The target is a DOMON-like domain-containing protein from Brevundimonas sp.

Target sequence: MTRQTLTAFGQGRGVVSAITADVISTPSGLHVSFRVDGDLHRVNVPDPASPQRTDGLWRTTCLEVFVHAGEGYYEFNLSPSGQWAAYRFGSYRQGMAEADIGAPTLSTERDDRGFRLTARMELPHDADGRLALSAVIEQTDGAKTYWALAHPSDKPDFHHPDSFVLDLP

Starting minibinder: SEELYALIQEAFVEFLEEQGLDPDDYDDEYFEEFVEFFFENYGDRVDEDDEDLEELIEEAVDDALFSFLR

Structure prediction before any mutation:
């Protein structure tokens, strides 16, 4: 079990005060649980929708898991709506294609202080145990904040090779 | 082409402004990296023979920038 704290890029925390994640290896893949604390009246949290693969989830509030593999990586997008996506990149931001992976199981629970998104997901067979975790938070005024385990660049860059700082046992 | 490059650059600047970002914070090197990313991953959406090429480019660049800026 590894508990992680995401940090906001720069000084732009916005209305969210904390994002943490618990990551557990499972026989079939990963169990990831993100906790987002903040004033949800000011956050665009996508409404429940039919669980299905959906492109462009990063346009609004979205939790993300990156999985390193060989010379490339996978990007998983996990929406509070229950929609999701998975992509494979052959190298840094190149060769983007739909990943051939089973649908994750998602659930989201809201309370007065924030929300929790939990995912049970497969690991690709070529995963090497290095992860990056990130989140896009869209506020109701349209502003976005970018959260990650590491921010190795002077602009947000969730794909940066140096952001894969979480090692699974 | 030179015309296609200009359309991409125009869409890039417009997107930054719509997101409340200052285009002056994004230098030519950054734009060149974006263009490489764009053609690698979104290049198949470009049809230079399309009657609505400007709108097509705008939509494809917007999709790409939502990804590239995070």
């Amino acid at each position: 079990m590894t508990r992680q704290t995401l940090t906001a890029f720069g000084q732009g925390r916005g209305v969210v005060s904390a994002i943490t994640a618990d990551v557990i290896s499972t026989p079939s893949g990963l169990h990831v649980s993100f906790r987002v604390d903040g004033d949800l009246h000011r956050v665009n949290v996508p409404d429940p929708a039919s669980p299905q693969r959906t492109d462009g989830l990063w346009r609004t509030t979205c939790l993300e898991v990156f999985v390193h593999a060989g010379e490339g990586y996978y990007e998983f997008n996990l929406s509070p709506s229950g929609q999701w996506a998975a992509y494979r990149f052959g190298s840094y931001r190149q060769g983007m294609a739909e990943a051939d992976i089973g649908a994750p199981t998602l659930s989201t629970e809201r309370d007065d202080r924030g929300f929790r998104l939990t995912a049970r997901m497969e690991l690709p067979h070529d995963a090497d145990g290095r992860l990056a975790l990130s989140a896009v938070i869209e506020q109701t005024d349209g502003a976005k904040t970018y959260w990650a385990l590491a921010h190795p660049s002077d602009k947000p860059d969730f794909h940066h090779p140096d952001s894969f700082v979480l090692d699974l046992p | 082409s030179e015309e296609l490059y200009a359309l991409i650059q125009e869409a890039f600047v417009e997107f930054l402004e719509e997101q409340g970002l200052d285009p002056d914070d994004y230098d030519d090197e950054y734009f060149e990296e974006f263009v490489e990313f764009f053609f690698e991953n979104y290049g198949d959406r470009v049809d230079e023979d399309d009657e609505d090429l400007e709108e097509l480019i705008e939509e494809a660049v917007d999709d790409a920038l939502f990804s590239f800026l995070r």

All structures and effects described here were computed, and real binding may differ.

## Design 1: F66→I

The binder's F66, in helix 3, lay against the target's R59. There was reason to expect that F66→I would weaken binding, so it was dropped. Isoleucine still touched R59, but binder E36 lost its hydrogen bond to target Q94. A branched side chain may have covered the arginine less well than a flat ring.

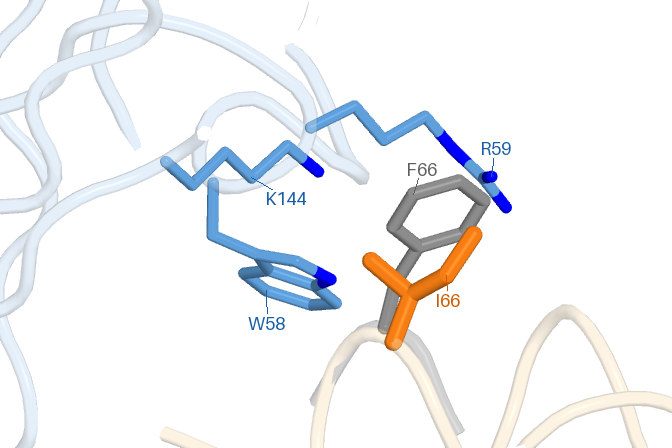
F66→I near target W58, R59 and K144, with the old side chain gray, the new one orange and target residues blue. Throughout, dashed lines are the polar contacts of just the one model drawn; the description keeps to bonds found in a majority of the models.

## Design 2: Q19→I/S67→N

Binder Q19, in helix 1, grazed target K144, while S67, in helix 3, touched W58 and made a backbone hydrogen bond to R93. Predicted binding was enhanced, and this became the working design. I19 found no lasting contact, N67 kept only W58, and binder R70 gained a hydrogen bond to target H159. The binder's tail may have settled better, though neither substitution could be credited alone.

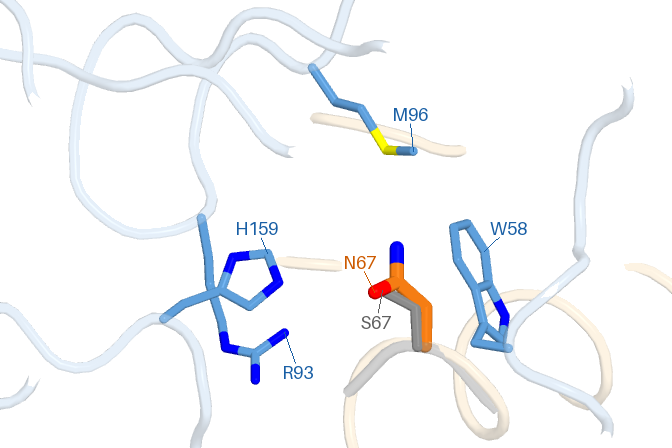
S67→N among target W58, R93, M96 and H159.

## Design 3: D63→E/F66→D

Both positions faced target R59 from helix 3, D63 through a salt bridge and F66 through packing. The computed binding outlook was positive, and both substitutions were carried forward.

E63 kept the salt bridge and added packing, while D66 formed salt bridges with R59 and K144. Binder I19 now rested against K144 and shared a backbone hydrogen bond with it, although helix 2 lost contacts around target R93 to G95. Acidic side chains plausibly suited this positively charged patch.

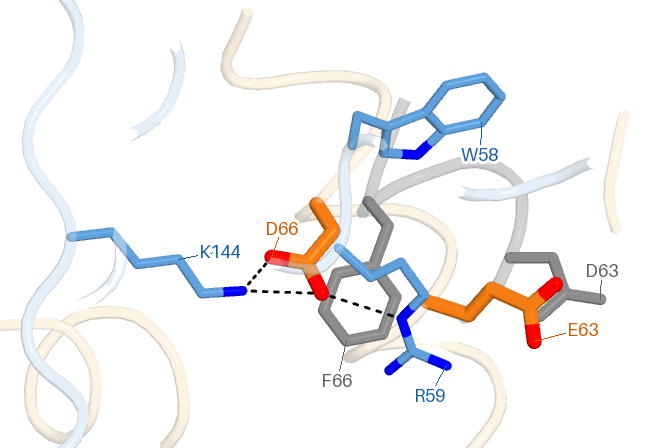
D63→E/F66→D beside target W58, R59 and K144.

## Design 4: R70→E

The binder's terminal R70 nestled among target W58, V136, Y146 and F158 and formed salt bridges with E64 and E75. In the model, R70→E seemed to hurt binding badly and was discarded. No reliable bound arrangement emerged, probably because a negative charge had been placed in an acidic pocket.

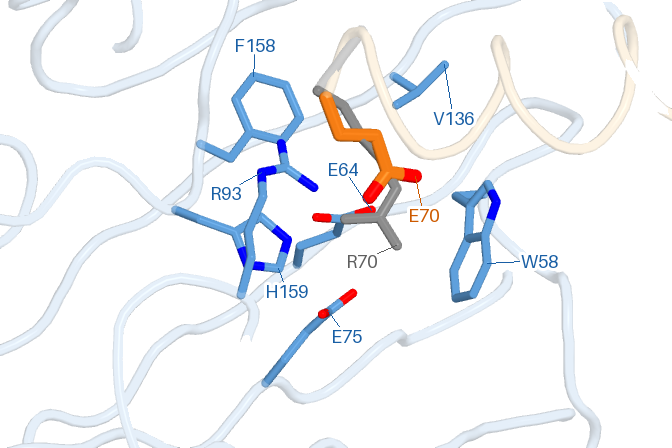
R70→E, overlaid on the earlier design's pose, among target W58, E64, E75 and F158.

## Design 5: L69→M

Binder L69, at the end of helix 3, only brushed target Y146 and P156. L69→M was expected to make binding much weaker, so leucine stayed. Methionine brushed the same residues, leaving the drop unexplained by contacts.

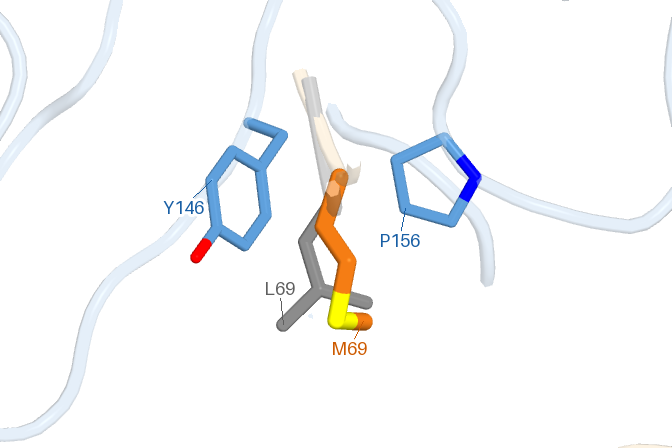
L69→M near target Y146 and P156.

## Design 6: F15→R

Binder F15, in helix 1, had only glancing contact with target K144. The mutant showed enhanced predicted binding and became the working design.

R15 sat near the target's R59 and K144, where like charges would normally repel. Meanwhile, binder E63 and D66 gained packing against W58, and L69 against P156. The benefit may therefore have come indirectly, from a reseating of helix 3.

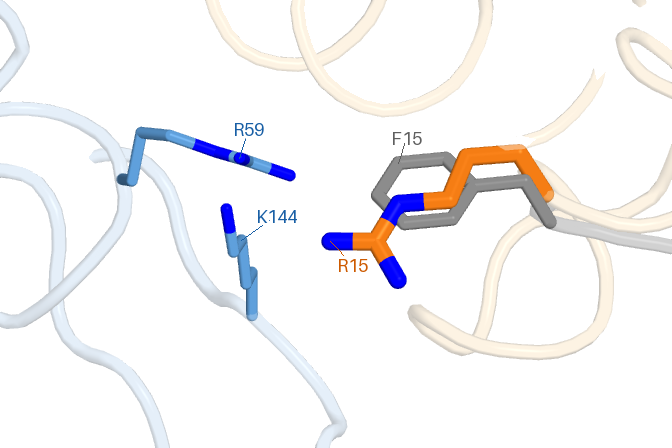
F15→R near target R59 and K144.

## Design 7: D66→Y

Binder D66 touched target W58 and formed salt bridges with R59 and K144. The predicted outlook for D66→Y was strongly negative, and aspartate was retained. Tyrosine merely leaned on R59, and binder I19 lost its hold on K144. Helix 2 regained some contacts, but these apparently could not replace the charge pairing.

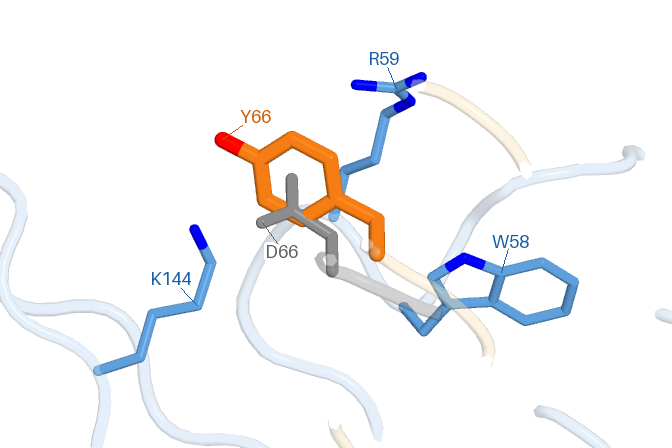
D66→Y beside target W58, R59 and K144.

## Design 8: Y26→H/E63→D

Binder Y26, in the loop after helix 1, rested on target K155, while E63 touched W58 and R59 and paired with the latter's charge. Together, the substitutions seemed to hurt modelled binding severely, and neither was kept.

H26 made no persistent contact, and neighboring D25 lost its backbone hydrogen bond to K155. The shorter D63 kept the salt bridge but not the packing. Either loss could have contributed.

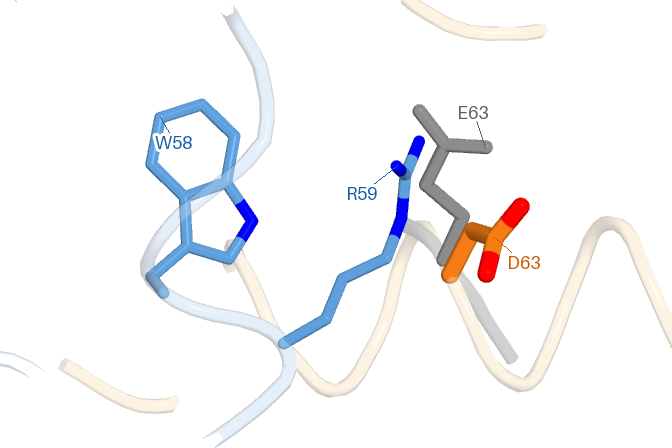
E63→D beside target W58 and R59.

## Design 9: E40→Y

Binder E40, in helix 2, by now only skimmed target Q94. There was reason to expect binding to be neither stronger nor weaker with E40→Y, and the working design stood. Tyrosine skimmed Q94 too, suggesting a peripheral position.

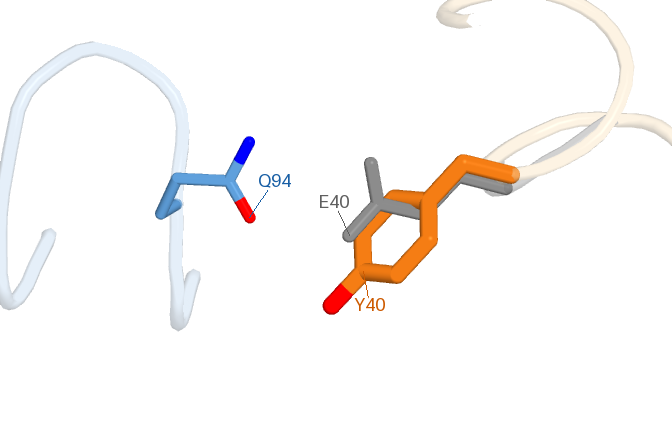
E40→Y near target Q94.

## Design 10: N67→D

Binder N67 sat against target W58. Predicted binding was diminished with N67→D, which was set aside. Aspartate added a hydrogen bond to W58 and a salt bridge to R59, but binder E63 and D66 lost their packing on W58. Another acid may have disturbed an arrangement that already served this patch well.

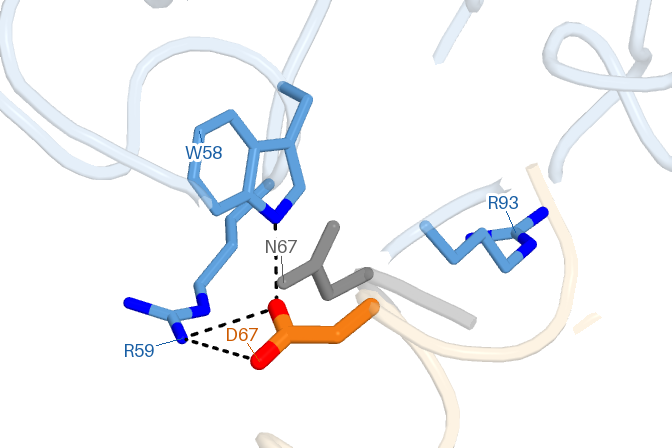
N67→D among target W58, R59 and R93.

## Design 11: I19→Y/D62→E

Binder I19 held target K144 through packing and a backbone hydrogen bond, while D62, in helix 3, hardly reached R59. The computed outlook was very unfavorable, so the pair was dropped.

Y19 still hydrogen-bonded to K144 but lost the packing and backbone pairing, and E62 remained marginal. Binder E63 also lost its salt bridge to R59. The bulky tyrosine may have shifted the binder, though it was not tested alone.

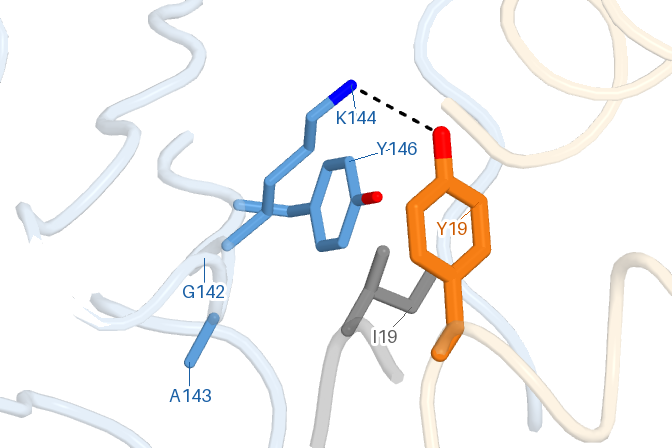
I19→Y near target G142, A143, K144 and Y146.

## Design 12: Y30→F/F68→L

Binder Y30, in helix 2, lay against target K155. F68, in helix 3, lay against R93 and hydrogen-bonded to it through the backbone. These substitutions seemed not to matter for predicted binding and were not adopted. Both replacements kept those contacts, suggesting that neither the hydroxyl at 30 nor the ring at 68 was essential.

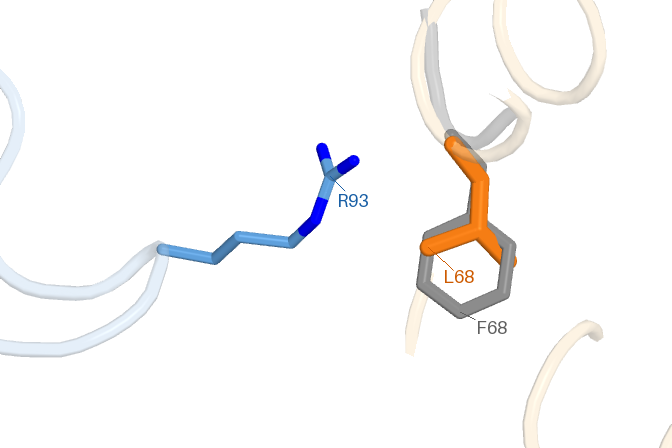
F68→L beside target R93.

## Design 13: E63→D/F68→Y

Binder E63 engaged target W58 and R59, and F68 engaged R93. Binding was expected to stay about the same, and the working design was unchanged.

Y68 behaved like phenylalanine. D63 again kept only its salt bridge, while binder D66 lost contact with W58 and its salt bridge to R59. Unless Y68 compensated, the shorter acid was tolerable, pointing toward Y26→H as the larger problem in design 8.

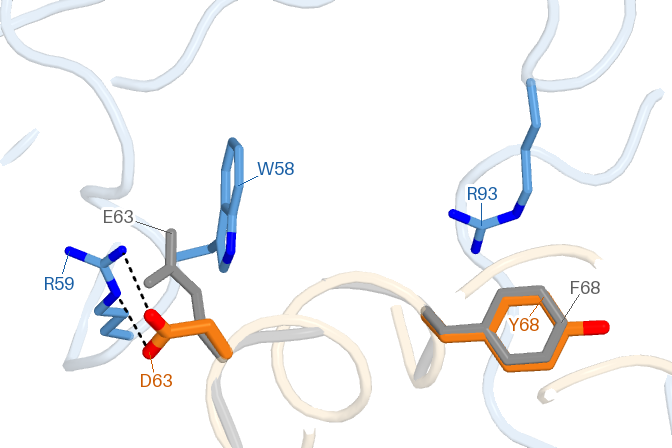
E63→D/F68→Y near target W58, R59 and R93.

## Design 14: L69→M

Binder L69 now packed against target P156, a closer contact than in design 5. Predicted binding was sharply diminished with L69→M, and leucine remained. Methionine touched both Y146 and P156, but binder E63 lost its salt bridge to R59. With the same outcome in both backgrounds, leucine's shape may have mattered for positioning helix 3.

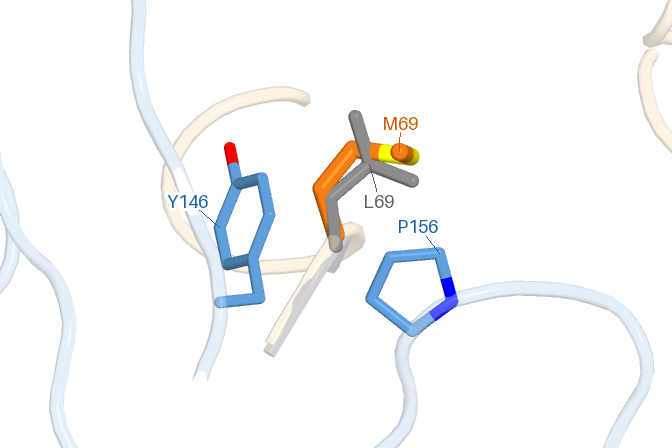
L69→M beside target Y146 and P156.

## Design 15: E18→T

Binder E18, in helix 1, lay at the fringe of target G142 and A143. The predicted outlook for E18→T was neutral, and it was not carried forward. Threonine was equally remote, so the position probably contributed little.

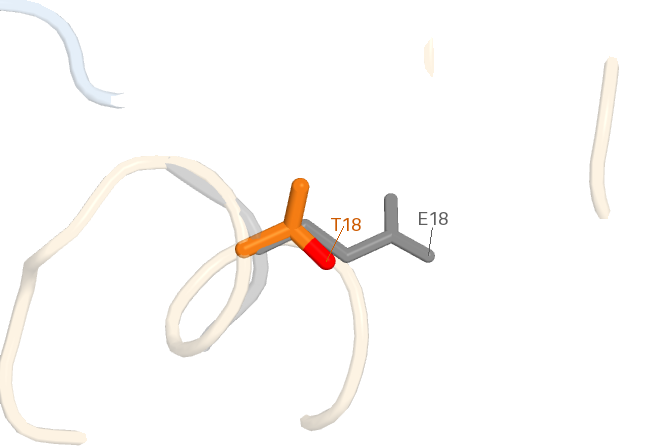
E18→T, with no target residue close enough to draw.

## Design 16: R15→E/L69→A

Binder R15 sat near target R59 and K144, and L69 rested on P156. The pair seemed to do serious harm to modelled binding and was discarded. The model could not place the binder with confidence. Glutamate should have suited the nearby positive charges, so losing leucine's bulk was a plausible cause, but the effects could not be separated.

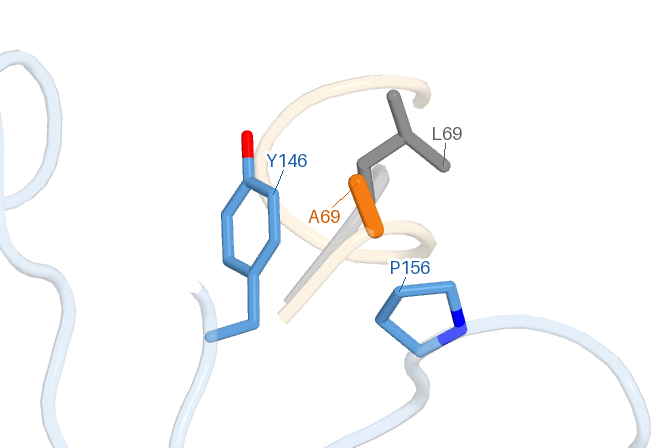
L69→A near target Y146 and P156.

## Design 17: E40→H/N67→M

Binder E40 barely reached target Q94, while N67 touched W58. There was reason to expect weaker binding from this pair, and it was dropped.

H40 had no stable contact. M67 reached target M96 as well as W58, but binder F68 lost its backbone hydrogen bond to R93, and E63 and L69 lost packing. Since position 40 had tolerated tyrosine, methionine displacing its neighbors seemed the likelier explanation.

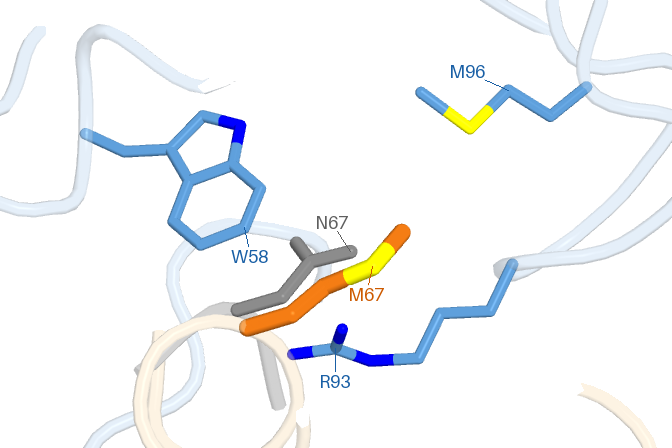
N67→M among target W58, R93 and M96.

## Design 18: R15→S/L69→A

Binder R15, near target R59 and K144, was exchanged for a small neutral residue, and L69, on P156, was again shortened. Predicted binding was greatly diminished, and the working design stood. Once more, no dependable pose emerged. L69→A was the shared suspect with design 16, although both designs also removed R15.

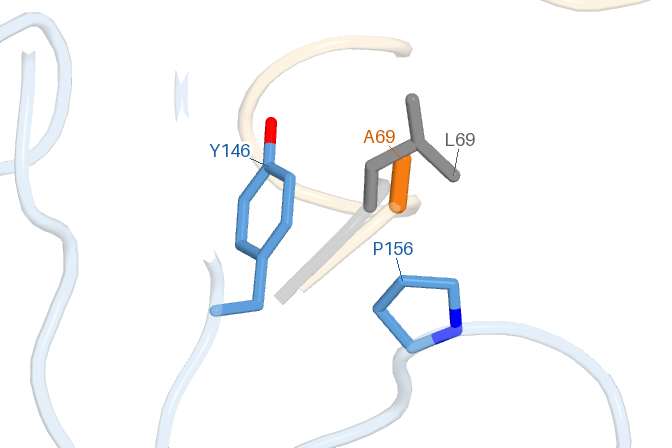
L69→A beside target Y146 and P156.

## Design 19: Y26→L

Binder Y26 lay against target K155. The computed outlook for Y26→L was negative, so tyrosine stayed. Like histidine earlier, leucine failed to hold K155, and D25 lost its backbone hydrogen bond there. Binder E63 also lost its salt bridge to R59. Tyrosine's size and reach may have been needed to meet the lysine.

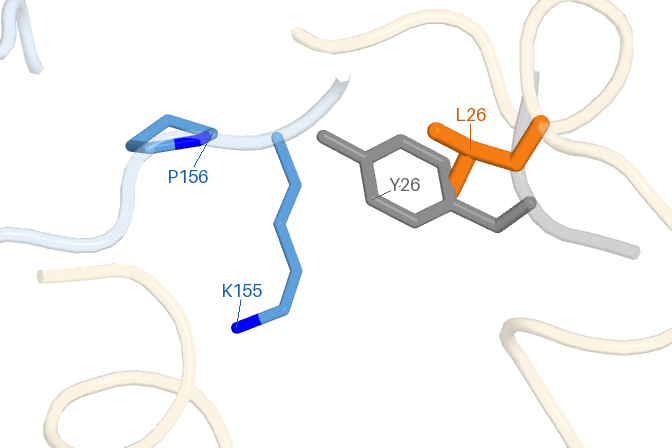
Y26→L near target K155 and P156.

## What this target wants

The best overall was design 6, carrying F15→R/Q19→I/D63→E/F66→D/S67→N. It had a confidently modelled interface and far better predicted binding than the starting minibinder.

Final sequence: SEELYALIQEAFVERLEEIGLDPDDYDDEYFEEFVEFFFENYGDRVDEDDEDLEELIEEAVDEALDNFLR

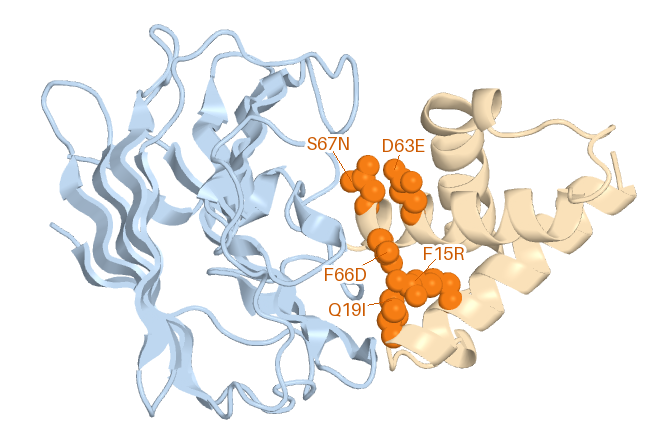
The final complex, with the target pale blue, the binder pale orange and side chains that differ from the start as orange spheres.

The predictions favor an arginine at binder position 70, reaching target E64 and E75 within a largely aromatic pocket, with leucine beside it at 69. They favor acids at 63 and 66 facing target R59 and K144, and a neutral asparagine at 67 against W58. Isoleucine at 19 suits K144, and tyrosine at 26 suits K155. Arginine is preferred at 15, although its own contacts do not explain why.

Binder positions 18 and 40 appear more forgiving, and 30 and 68 accepted other aromatic or hydrophobic side chains. The predictions argue against reversing the charge at 70, replacing the acid at 66 with a hydrophobic or aromatic residue, adding an acid at 67, shrinking Y26 or replacing L69, even with a residue as similar as methionine.